# Mutating a nanobody against a salmonid pyrin domain-containing protein

Target, a pyrin domain-containing protein from Salmoninae (possibly a single domain of it): MIIVVFHCLDVSRSYNAWIGILRRLLATLEELVTDELKMFQWFLNQNVLEGFSSIPSSRLENADRQDTVDKMVETYGPEGAVKISLEILRKMDQNNLAENLIICP

Starting nanobody (VHH, 124 residues): QVQLQESGGGLVQAGGSLRLSCATSTHISRSKVMAWFRQAPGKEREFVAVLIGGPDNTDYANSVKNRFTISRDNAKNTVYLQMNSLKPEDTAVYYCAALSLRDLISGNISYYNWGQGTQVTVSS

Modelled complex:
């Protein structure tokens, strides 16, 4: 599942694919309640995926869902933001949200 | 609001090359989307190229793929559009834009932060 989804995301470098991915990422974070968003941000401060640097807590201070997406895209790019979000959601036991984030035509 | 100034336009023969520059007034975060659009007389402004984040996150309109390259030099606060193998149908005013991710996902280009534009004319 995850390897196939990452492959689809990794080979899709189109403008329209990025818009769709980012819309779903924002919608996914909007489903998190405040405590869940704080947990998601805590995972971003950790080294949860090889090859992805952590985001310092100071850059996430008082960040809302949109700010959090902005910081992930700034740090990892649009495809990287989805990859690390999938890993974090799985660690948070949010598997339904992780499935909703995945798009492969 | 970041100010954008396009330059590098001009008259060029078909098959030639041109590099457009877009100077920004301040440093632009990597989370900002940098894009080029163009508008030919009597036509709507159309997408040409986009860059988000690092240098591997680019996309192009089908009509310019493999001929145009968007890039950025953060040290110089400048975005470039390298245009190769130019055709008469590439004749247009070229506009640089800087967008938030929210603006990008909305799809409403009337809210984009546009530059003044630079004319490119490709003669046969």

Residues are numbered sequentially along each chain, with no antibody numbering scheme. The target site was mostly helical, comprising Tyr15, Trp18, Ile19, Leu22, Arg23, Leu26, Gln66, Val69, Asp70, Val73, Glu74, Pro78 and Glu79, along with the loop residues Arg13 and Ser14.

All structures and all changes in binding came from computation, and none was measured. Each design was compared with the parent, the best sequence up to that point, and replaced it only if favored. The first parent was the starting nanobody, which could not be placed reliably on the target.

## Design 1: S31Y

Ser31 in the nanobody's CDR1, which had no assignable contacts, became tyrosine. The calculation disfavored this mutation. The binding mode remained uncertain with the aromatic ring, so no contact explained the loss.

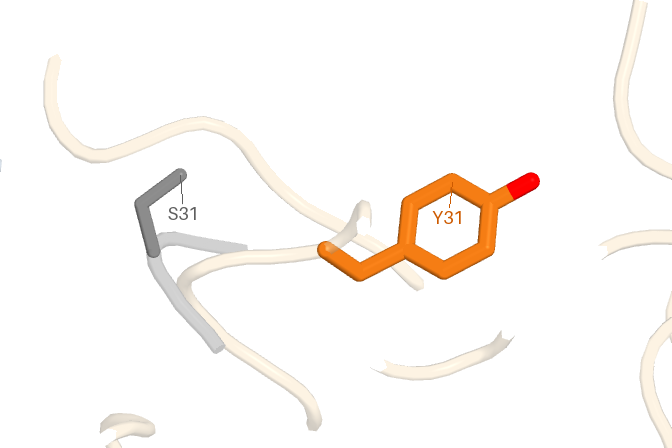
S31Y, with the old binder overlaid on the new pose and no target residue near enough to draw; close-ups show old side chains in gray, new ones in orange and target residues in blue. These views use one predicted model apiece and draw its polar contacts as dashes; a bond that most other predictions lack is treated as absent in the text.

## Design 2: I52V and S106I

Ile52 in CDR2 was shortened to valine, and Ser106 in CDR3 became the nonpolar isoleucine. Neither original residue had known partners. The pair was predicted to be deleterious. The nanobody still lacked a dependable placement, and the effects of the two mutations could not be separated.

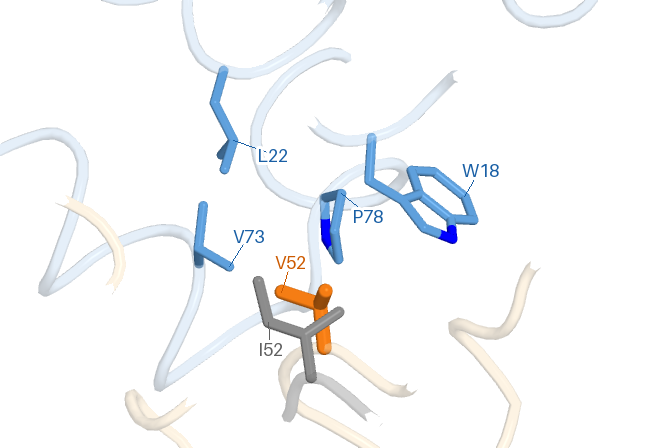
I52V with target Trp18, Leu22, Val73 and Pro78.

## Design 3: D56S and T58V

In CDR2, whose contacts were still undefined, Asp56 lost its charge and Thr58 exchanged its hydroxyl for a methyl group. Together these mutations were predicted to be neutral. No clear binding mode emerged, and the starting sequence remained the parent.

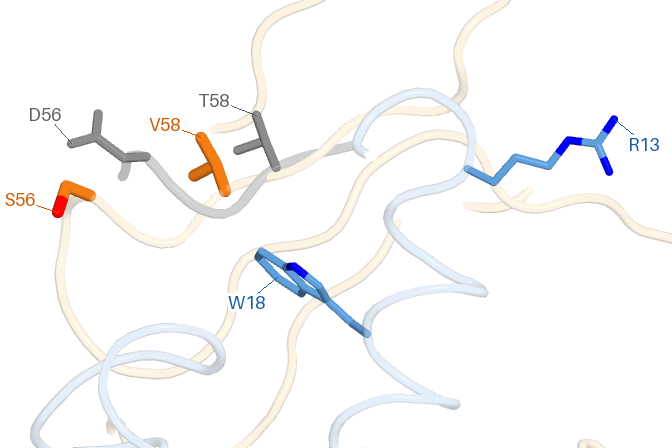
D56S and T58V with target Arg13 and Trp18.

## Design 4: D59A

Asp59, another CDR2 residue without established partners, was cut back to alanine. The mutation was favored by the calculation, and this design became the parent.

The nanobody now took up a defined pose, with Ala59 against target Ser14 and Trp18. A carboxylate is costly to strip of water, so a small nonpolar side chain probably let this part of the loop settle more easily on the target.

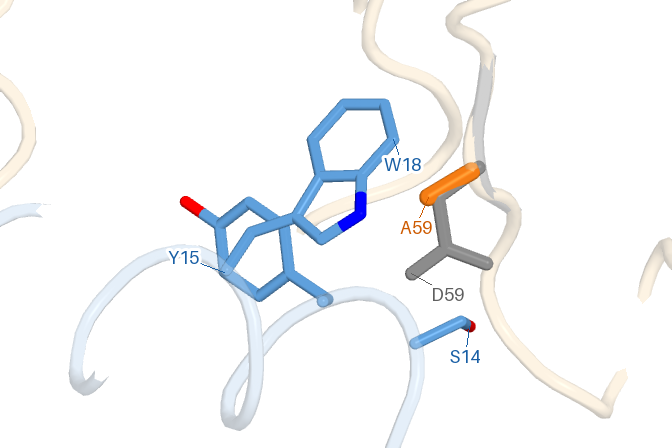
D59A with target Ser14, Tyr15 and Trp18, the old binder overlaid on the new pose.

## Design 5: S29N and N57I

Ser29 in CDR1, which had no persistent contact, became asparagine. Asn57 in CDR2, which lay against target Gly77, became isoleucine. The combination was predicted to be severely damaging, and the pose was no longer reliable. A branched hydrophobic residue may have suited this stretch of CDR2 poorly, although S29N could also have contributed.

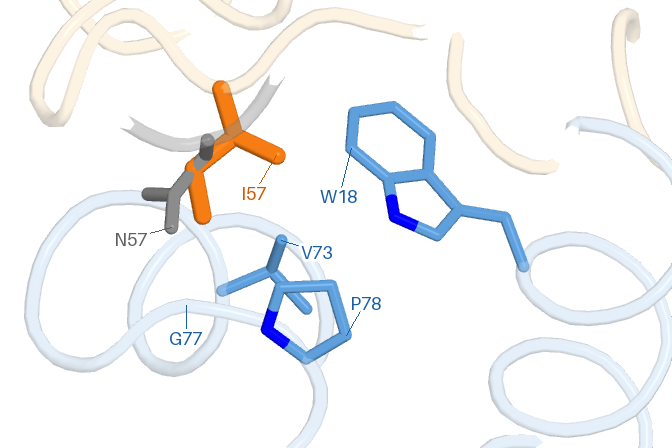
N57I with target Trp18, Val73, Gly77 and Pro78.

## Design 6: I52V

Ile52, which rested on target Trp18 and Val73, was changed to valine on its own. The mutation was predicted to be tolerated, with no clear gain, and was not kept. Val52 retained both partners and also met Pro78. In this parent, the hydrophobic patch apparently accepted either branched side chain.

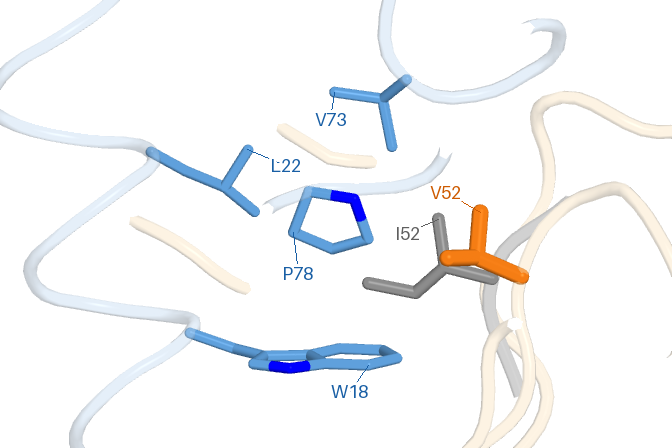
I52V with target Trp18, Leu22, Val73 and Pro78.

## Design 7: G54T

Gly54 in CDR2, which only grazed target Glu74, was replaced by threonine. The predicted effect was neutral, so glycine stayed. Thr54 made the same marginal contact, suggesting that there was room for a side chain but little for it to engage.

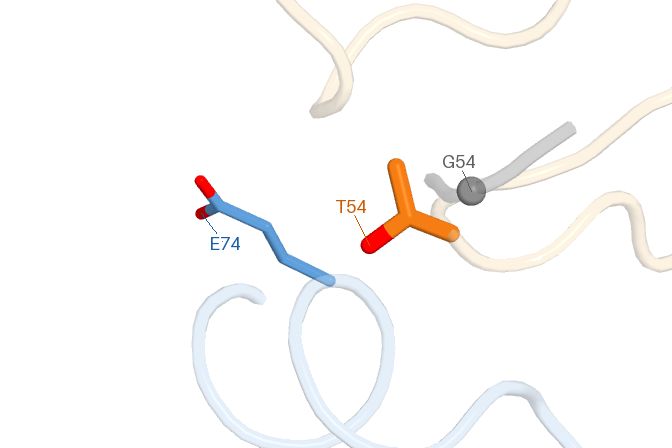
G54T with target Glu74.

## Design 8: L104F

Leu104 in CDR3, which packed against target Tyr15 and Ile19, became phenylalanine. This was predicted to be beneficial, and L104F joined D59A in the parent.

Phe104 kept the leucine's partners and extended to Trp18 and Leu22, while the nanobody's Ile52 gained contact with target Pro78. These target side chains formed an aromatic and aliphatic surface, which a broad, flat ring probably covered more completely than leucine could.

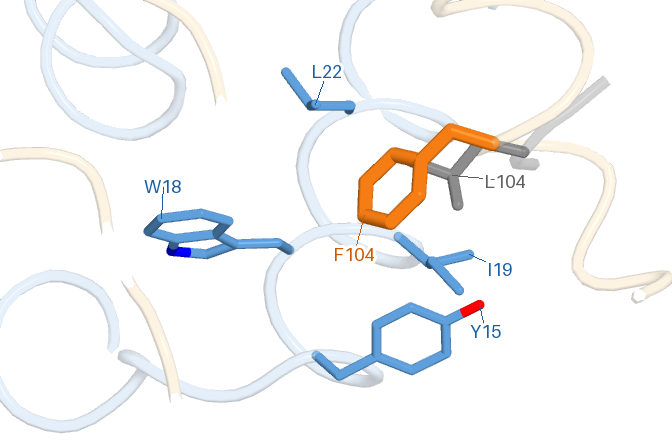
L104F with target Tyr15, Trp18, Ile19 and Leu22.

## Design 9: K32I and N57G

Lys32 in CDR1, with no lasting target contact, became isoleucine. Asn57, which in this parent leaned on target Pro78, became glycine. The pair was predicted to be advantageous, and both mutations were carried forward.

Ile32 stayed out of steady contact and Gly57 only brushed Trp18 and Pro78, but the interface rearranged around them. The nanobody's Ser31 gained target Asp70, Ile52 gained Leu22, and a Thr58 backbone hydrogen bond moved from target Arg13 to Trp18. Its Phe37 lost contact with target Tyr15, and Val50 with Trp18. Glycine's small size and backbone freedom may have let CDR2 reseat, but neither mutation was tested alone, so the credit belonged to the pair.

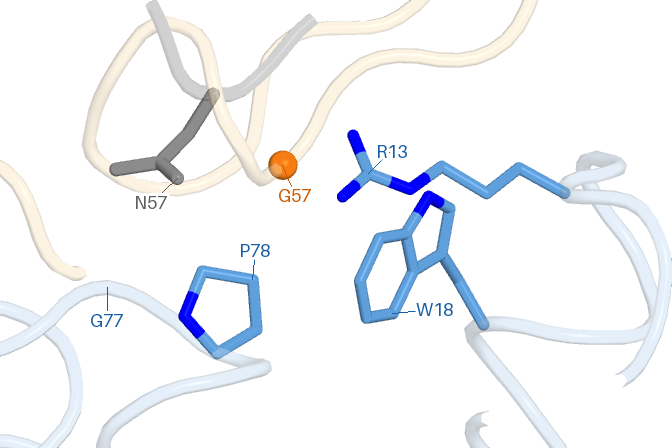
N57G with target Arg13, Trp18, Gly77 and Pro78.

## Design 10: I105Y and G107Y

Tyrosines replaced Ile105 and Gly107 in CDR3. Ile105 had packed against target Leu22, Arg23 and Leu26, with a backbone hydrogen bond to Arg23, while Gly107 had skimmed Ile19 and Arg23. The calculation strongly disfavored the design.

Tyr105 kept that bond, exchanged packing on Arg23 for Val69, and hydrogen-bonded to Asp70. Tyr107 lay on Arg23. Elsewhere, the nanobody's Arg102 formed salt bridges with target Asp67 and Asp70, and Gly54 made a backbone-to-backbone hydrogen bond with Val73. However, Ser31 lost Asp70, Ile52 lost Leu22, and Thr58 lost its bond to Trp18. The added bulk may have shifted the nanobody into a poorer fit for which the new polar contacts did not compensate.

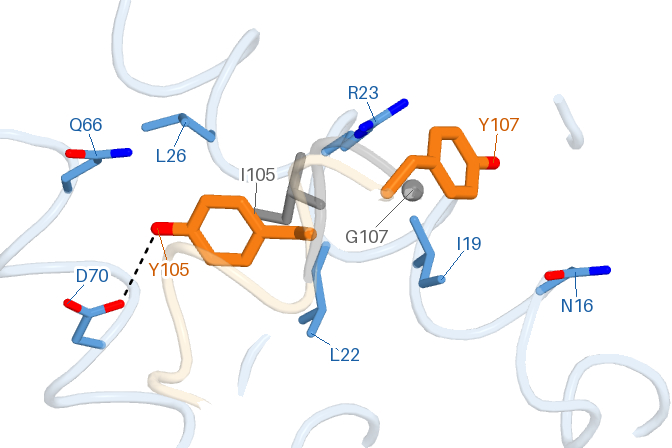
I105Y and G107Y with target Asn16, Ile19, Leu22, Arg23, Leu26, Gln66 and Asp70.

## Design 11: R30N

Arg30 in CDR1, which lay against target Glu74, was replaced by asparagine. The mutation was predicted to be deleterious.

Asn30 still touched Glu74 and added a hydrogen bond to its backbone. The rest of the interface gained and lost the same contacts as in design 10, so that rearrangement was not specific to the tyrosines. Removing a positive charge beside an acidic residue may have been costly, although Arg30 had shown no salt bridge.

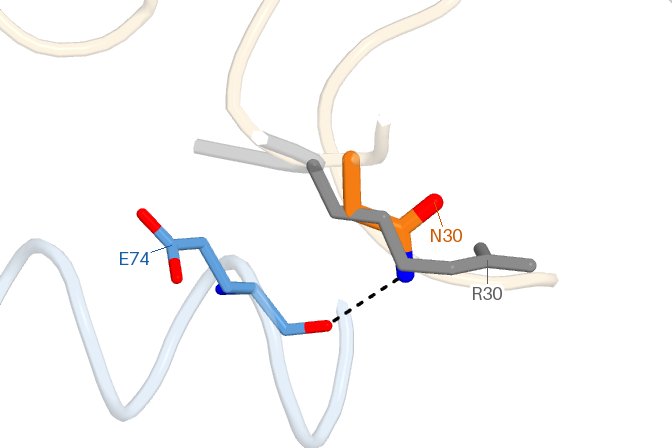
R30N with target Glu74.

## Design 12: S106R

Ser106 in CDR3, in slight contact with target Arg23, became arginine. The calculation disfavored the change. Arg106 was just as loosely engaged, so the contacts offered no explanation, though repulsion between the two arginines was a possibility.

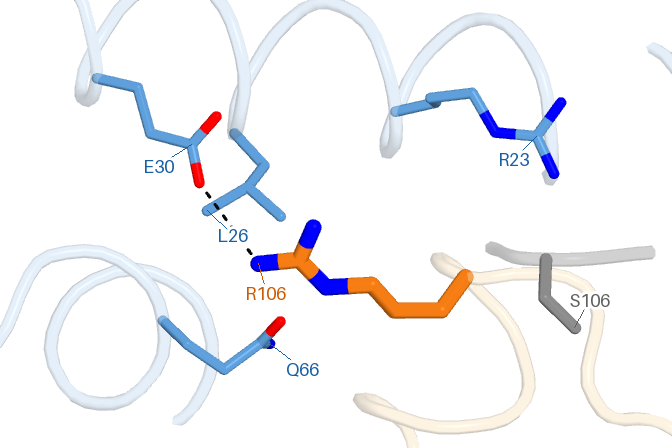
S106R with target Arg23, Leu26, Glu30 and Gln66.

## Design 13: I109L

Ile109 in CDR3, at the fringe of target Tyr15, was exchanged for its isomer leucine. This was predicted to be damaging. Leu109 made the same glancing contact, while the nanobody's Ser31 lost target Asp70. The altered branching may have affected the shape of the loop, but nothing local accounted for the result.

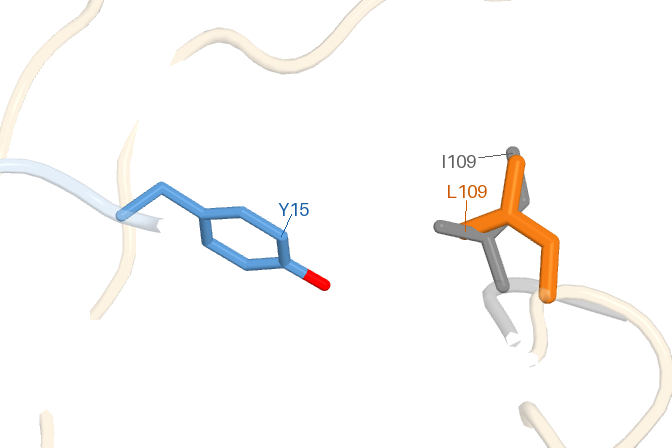
I109L with target Tyr15.

## Design 14: I52V

Valine was tried again at position 52, where isoleucine now packed against target Trp18, Leu22 and Pro78. In this background the mutation was predicted to be deleterious.

Val52 held Trp18 and Pro78 but fell short of Leu22. Ile52 had acquired that contact only in design 9, which probably explains why its extra carbon had been dispensable in design 6. The effect of a mutation can depend on the parent that receives it.

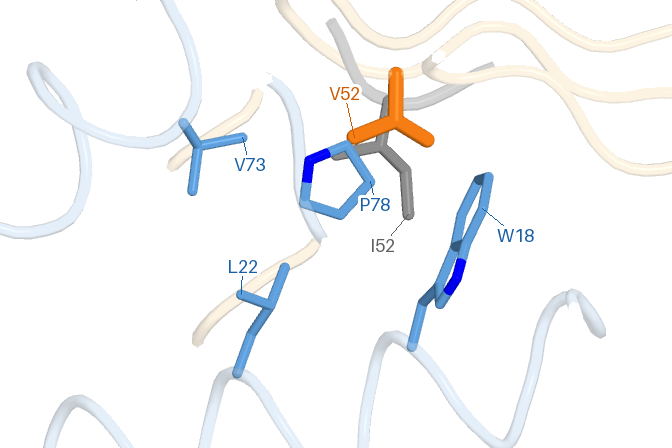
I52V with target Trp18, Leu22, Val73 and Pro78.

## Design 15: L101G and F104T

In CDR3, Leu101 became glycine and Phe104 became threonine. The leucine had rested on target Val73, and the ring had covered Tyr15, Trp18, Ile19 and Leu22. The pair was predicted to be highly damaging, and no dependable pose remained. Removing so much nonpolar surface likely dismantled the loop's hydrophobic anchor, though each mutation's share was unknown.

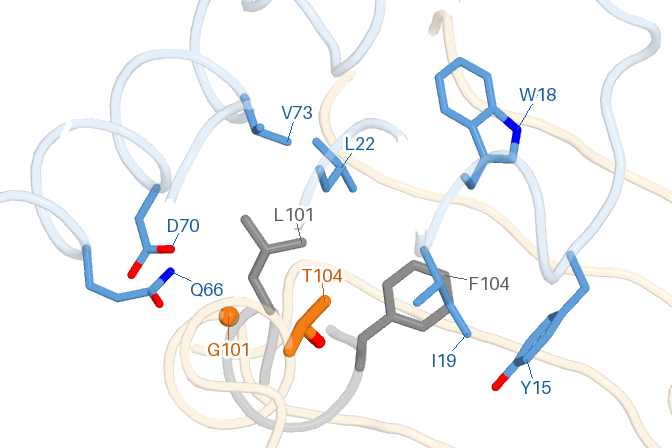
L101G and F104T, overlaid on the earlier design's pose, with target Tyr15, Trp18, Ile19, Leu22, Gln66, Asp70 and Val73.

## Design 16: G57L and F104N

Gly57, lightly touching target Trp18 and Pro78, became leucine, while Phe104 on the hydrophobic patch became asparagine. The design was heavily disfavored by the calculation.

The nanobody adopted a different pose, with Leu57 against Trp18, Val73 and Pro78, and Asn104 merely grazing Arg23. A polar amide was probably a poor substitute for the ring, and the added bulk at position 57 may also have displaced CDR2.

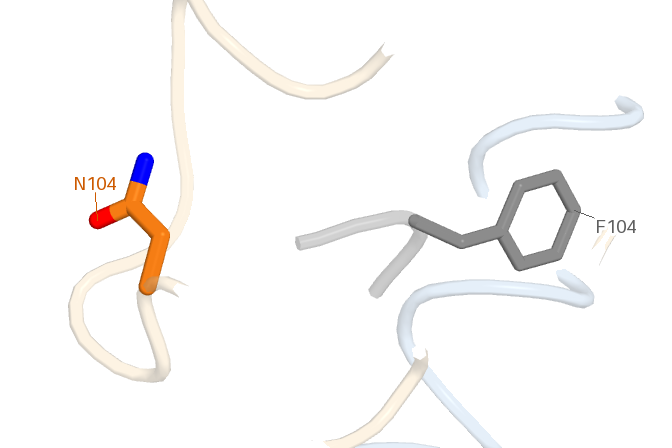
F104N, with the old binder overlaid on the new pose and no target residue near enough to draw.

## Design 17: A59D

Ala59, which in this parent sat against target Ser14, was returned to aspartate. The reversion was predicted to be strongly deleterious.

Asp59 looked well connected: it packed on Arg13 and Trp18, formed a salt bridge with Arg13, and hydrogen-bonded to Trp18 and the Ser14 backbone. Yet the nanobody's Ile52 lost Leu22, and Thr58 lost its backbone bond to Trp18. In agreement with design 4, the cost of desolvating the charge and disturbing CDR2 seemed to outweigh the new interactions.

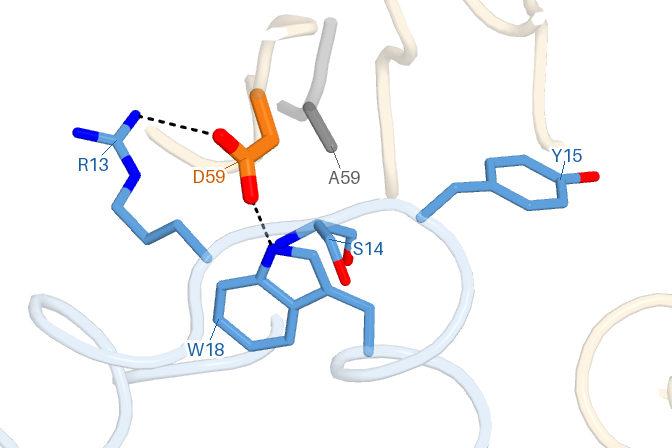
A59D with target Arg13, Ser14, Tyr15 and Trp18.

## Design 18: G57M

Gly57, at the edge of target Trp18 and Pro78, was changed to methionine. The calculation disfavored this by a wide margin, and the nanobody could no longer be placed with confidence.

This single mutation isolated position 57. Along with the isoleucine and leucine designs, it suggested that a large hydrophobic residue fitted poorly here, whether through crowding or through the backbone shape the loop required.

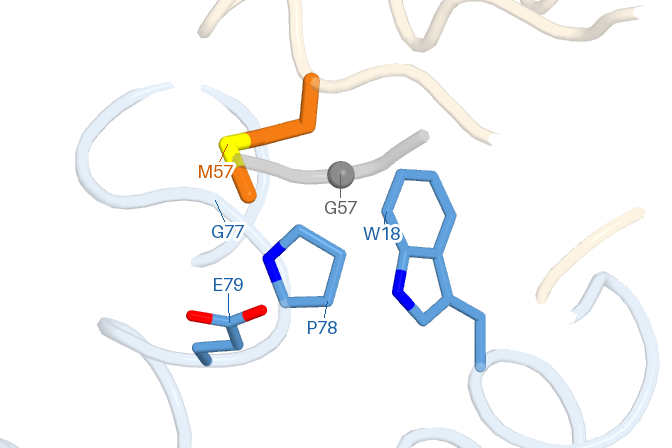
G57M with target Trp18, Gly77, Pro78 and Glu79.

## Design 19: G107Q

Gly107 in CDR3, which scarcely reached target Ile19 and Arg23, became glutamine. The mutation was predicted to be damaging. Gln107 packed against Ile19, but the nanobody's Leu101 lost target Val73. A side chain here may have nudged CDR3 out of position, as the tyrosine in design 10 might also have done.

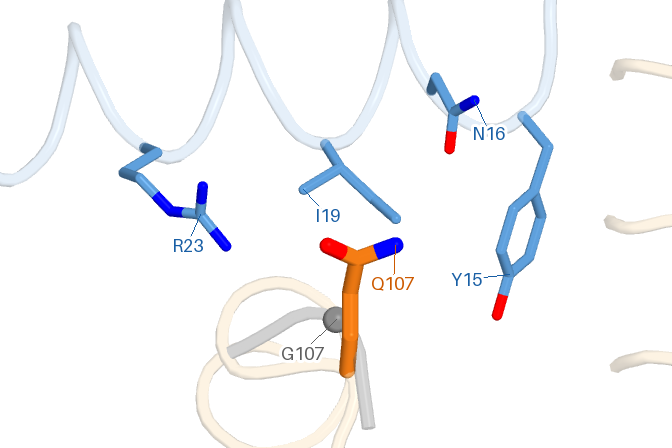
G107Q with target Tyr15, Asn16, Ile19 and Arg23.

## The resulting nanobody

Design 9 was the best overall, carrying K32I, N57G, D59A and L104F. It was strongly favored over the start by the calculation, although its modelled interface was only moderately certain.

Final sequence: QVQLQESGGGLVQAGGSLRLSCATSTHISRSIVMAWFRQAPGKEREFVAVLIGGPDGTAYANSVKNRFTISRDNAKNTVYLQMNSLKPEDTAVYYCAALSLRDFISGNISYYNWGQGTQVTVSS

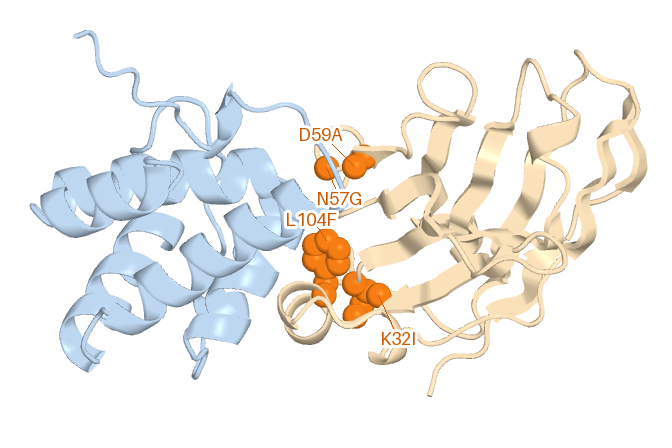
The whole final complex, with the target in pale blue, the nanobody in pale orange and side chains that differ from the start as orange spheres.

## What this target wants from a binder

The predictions favored hydrophobic coverage of target Tyr15, Trp18, Ile19 and Leu22. An aromatic ring at nanobody position 104 spanned that patch, and isoleucine at 52 had the length to reach Leu22 as well as Trp18 and Pro78. The aliphatic Leu101 and Ile105 extended the coverage to target Val73 and Leu26, though neither was mutated alone. The nanobody's Phe47, Val50 and Tyr112 gathered around target Tyr15, with Tyr112 also hydrogen-bonding to it.

Polar contacts lined this core. The backbones of nanobody Asp56, Thr58 and Ile105 bonded to target Arg13, Trp18 and Arg23, respectively. CDR1 residues 29 to 31 met target Glu74, with arginine preferred over asparagine at 30, and Arg102 rested on target Gln66.

The calculation also favored keeping certain positions small: alanine at 59 and glycine at 57 and 107. It disfavored aspartate at 59, arginine at 106, leucine at 109, and designs with bulky hydrophobic residues at 57 or small polar ones at 104. New salt bridges and hydrogen bonds did not improve predicted binding when they came at the expense of the CDR2 contacts with target Trp18 and Leu22.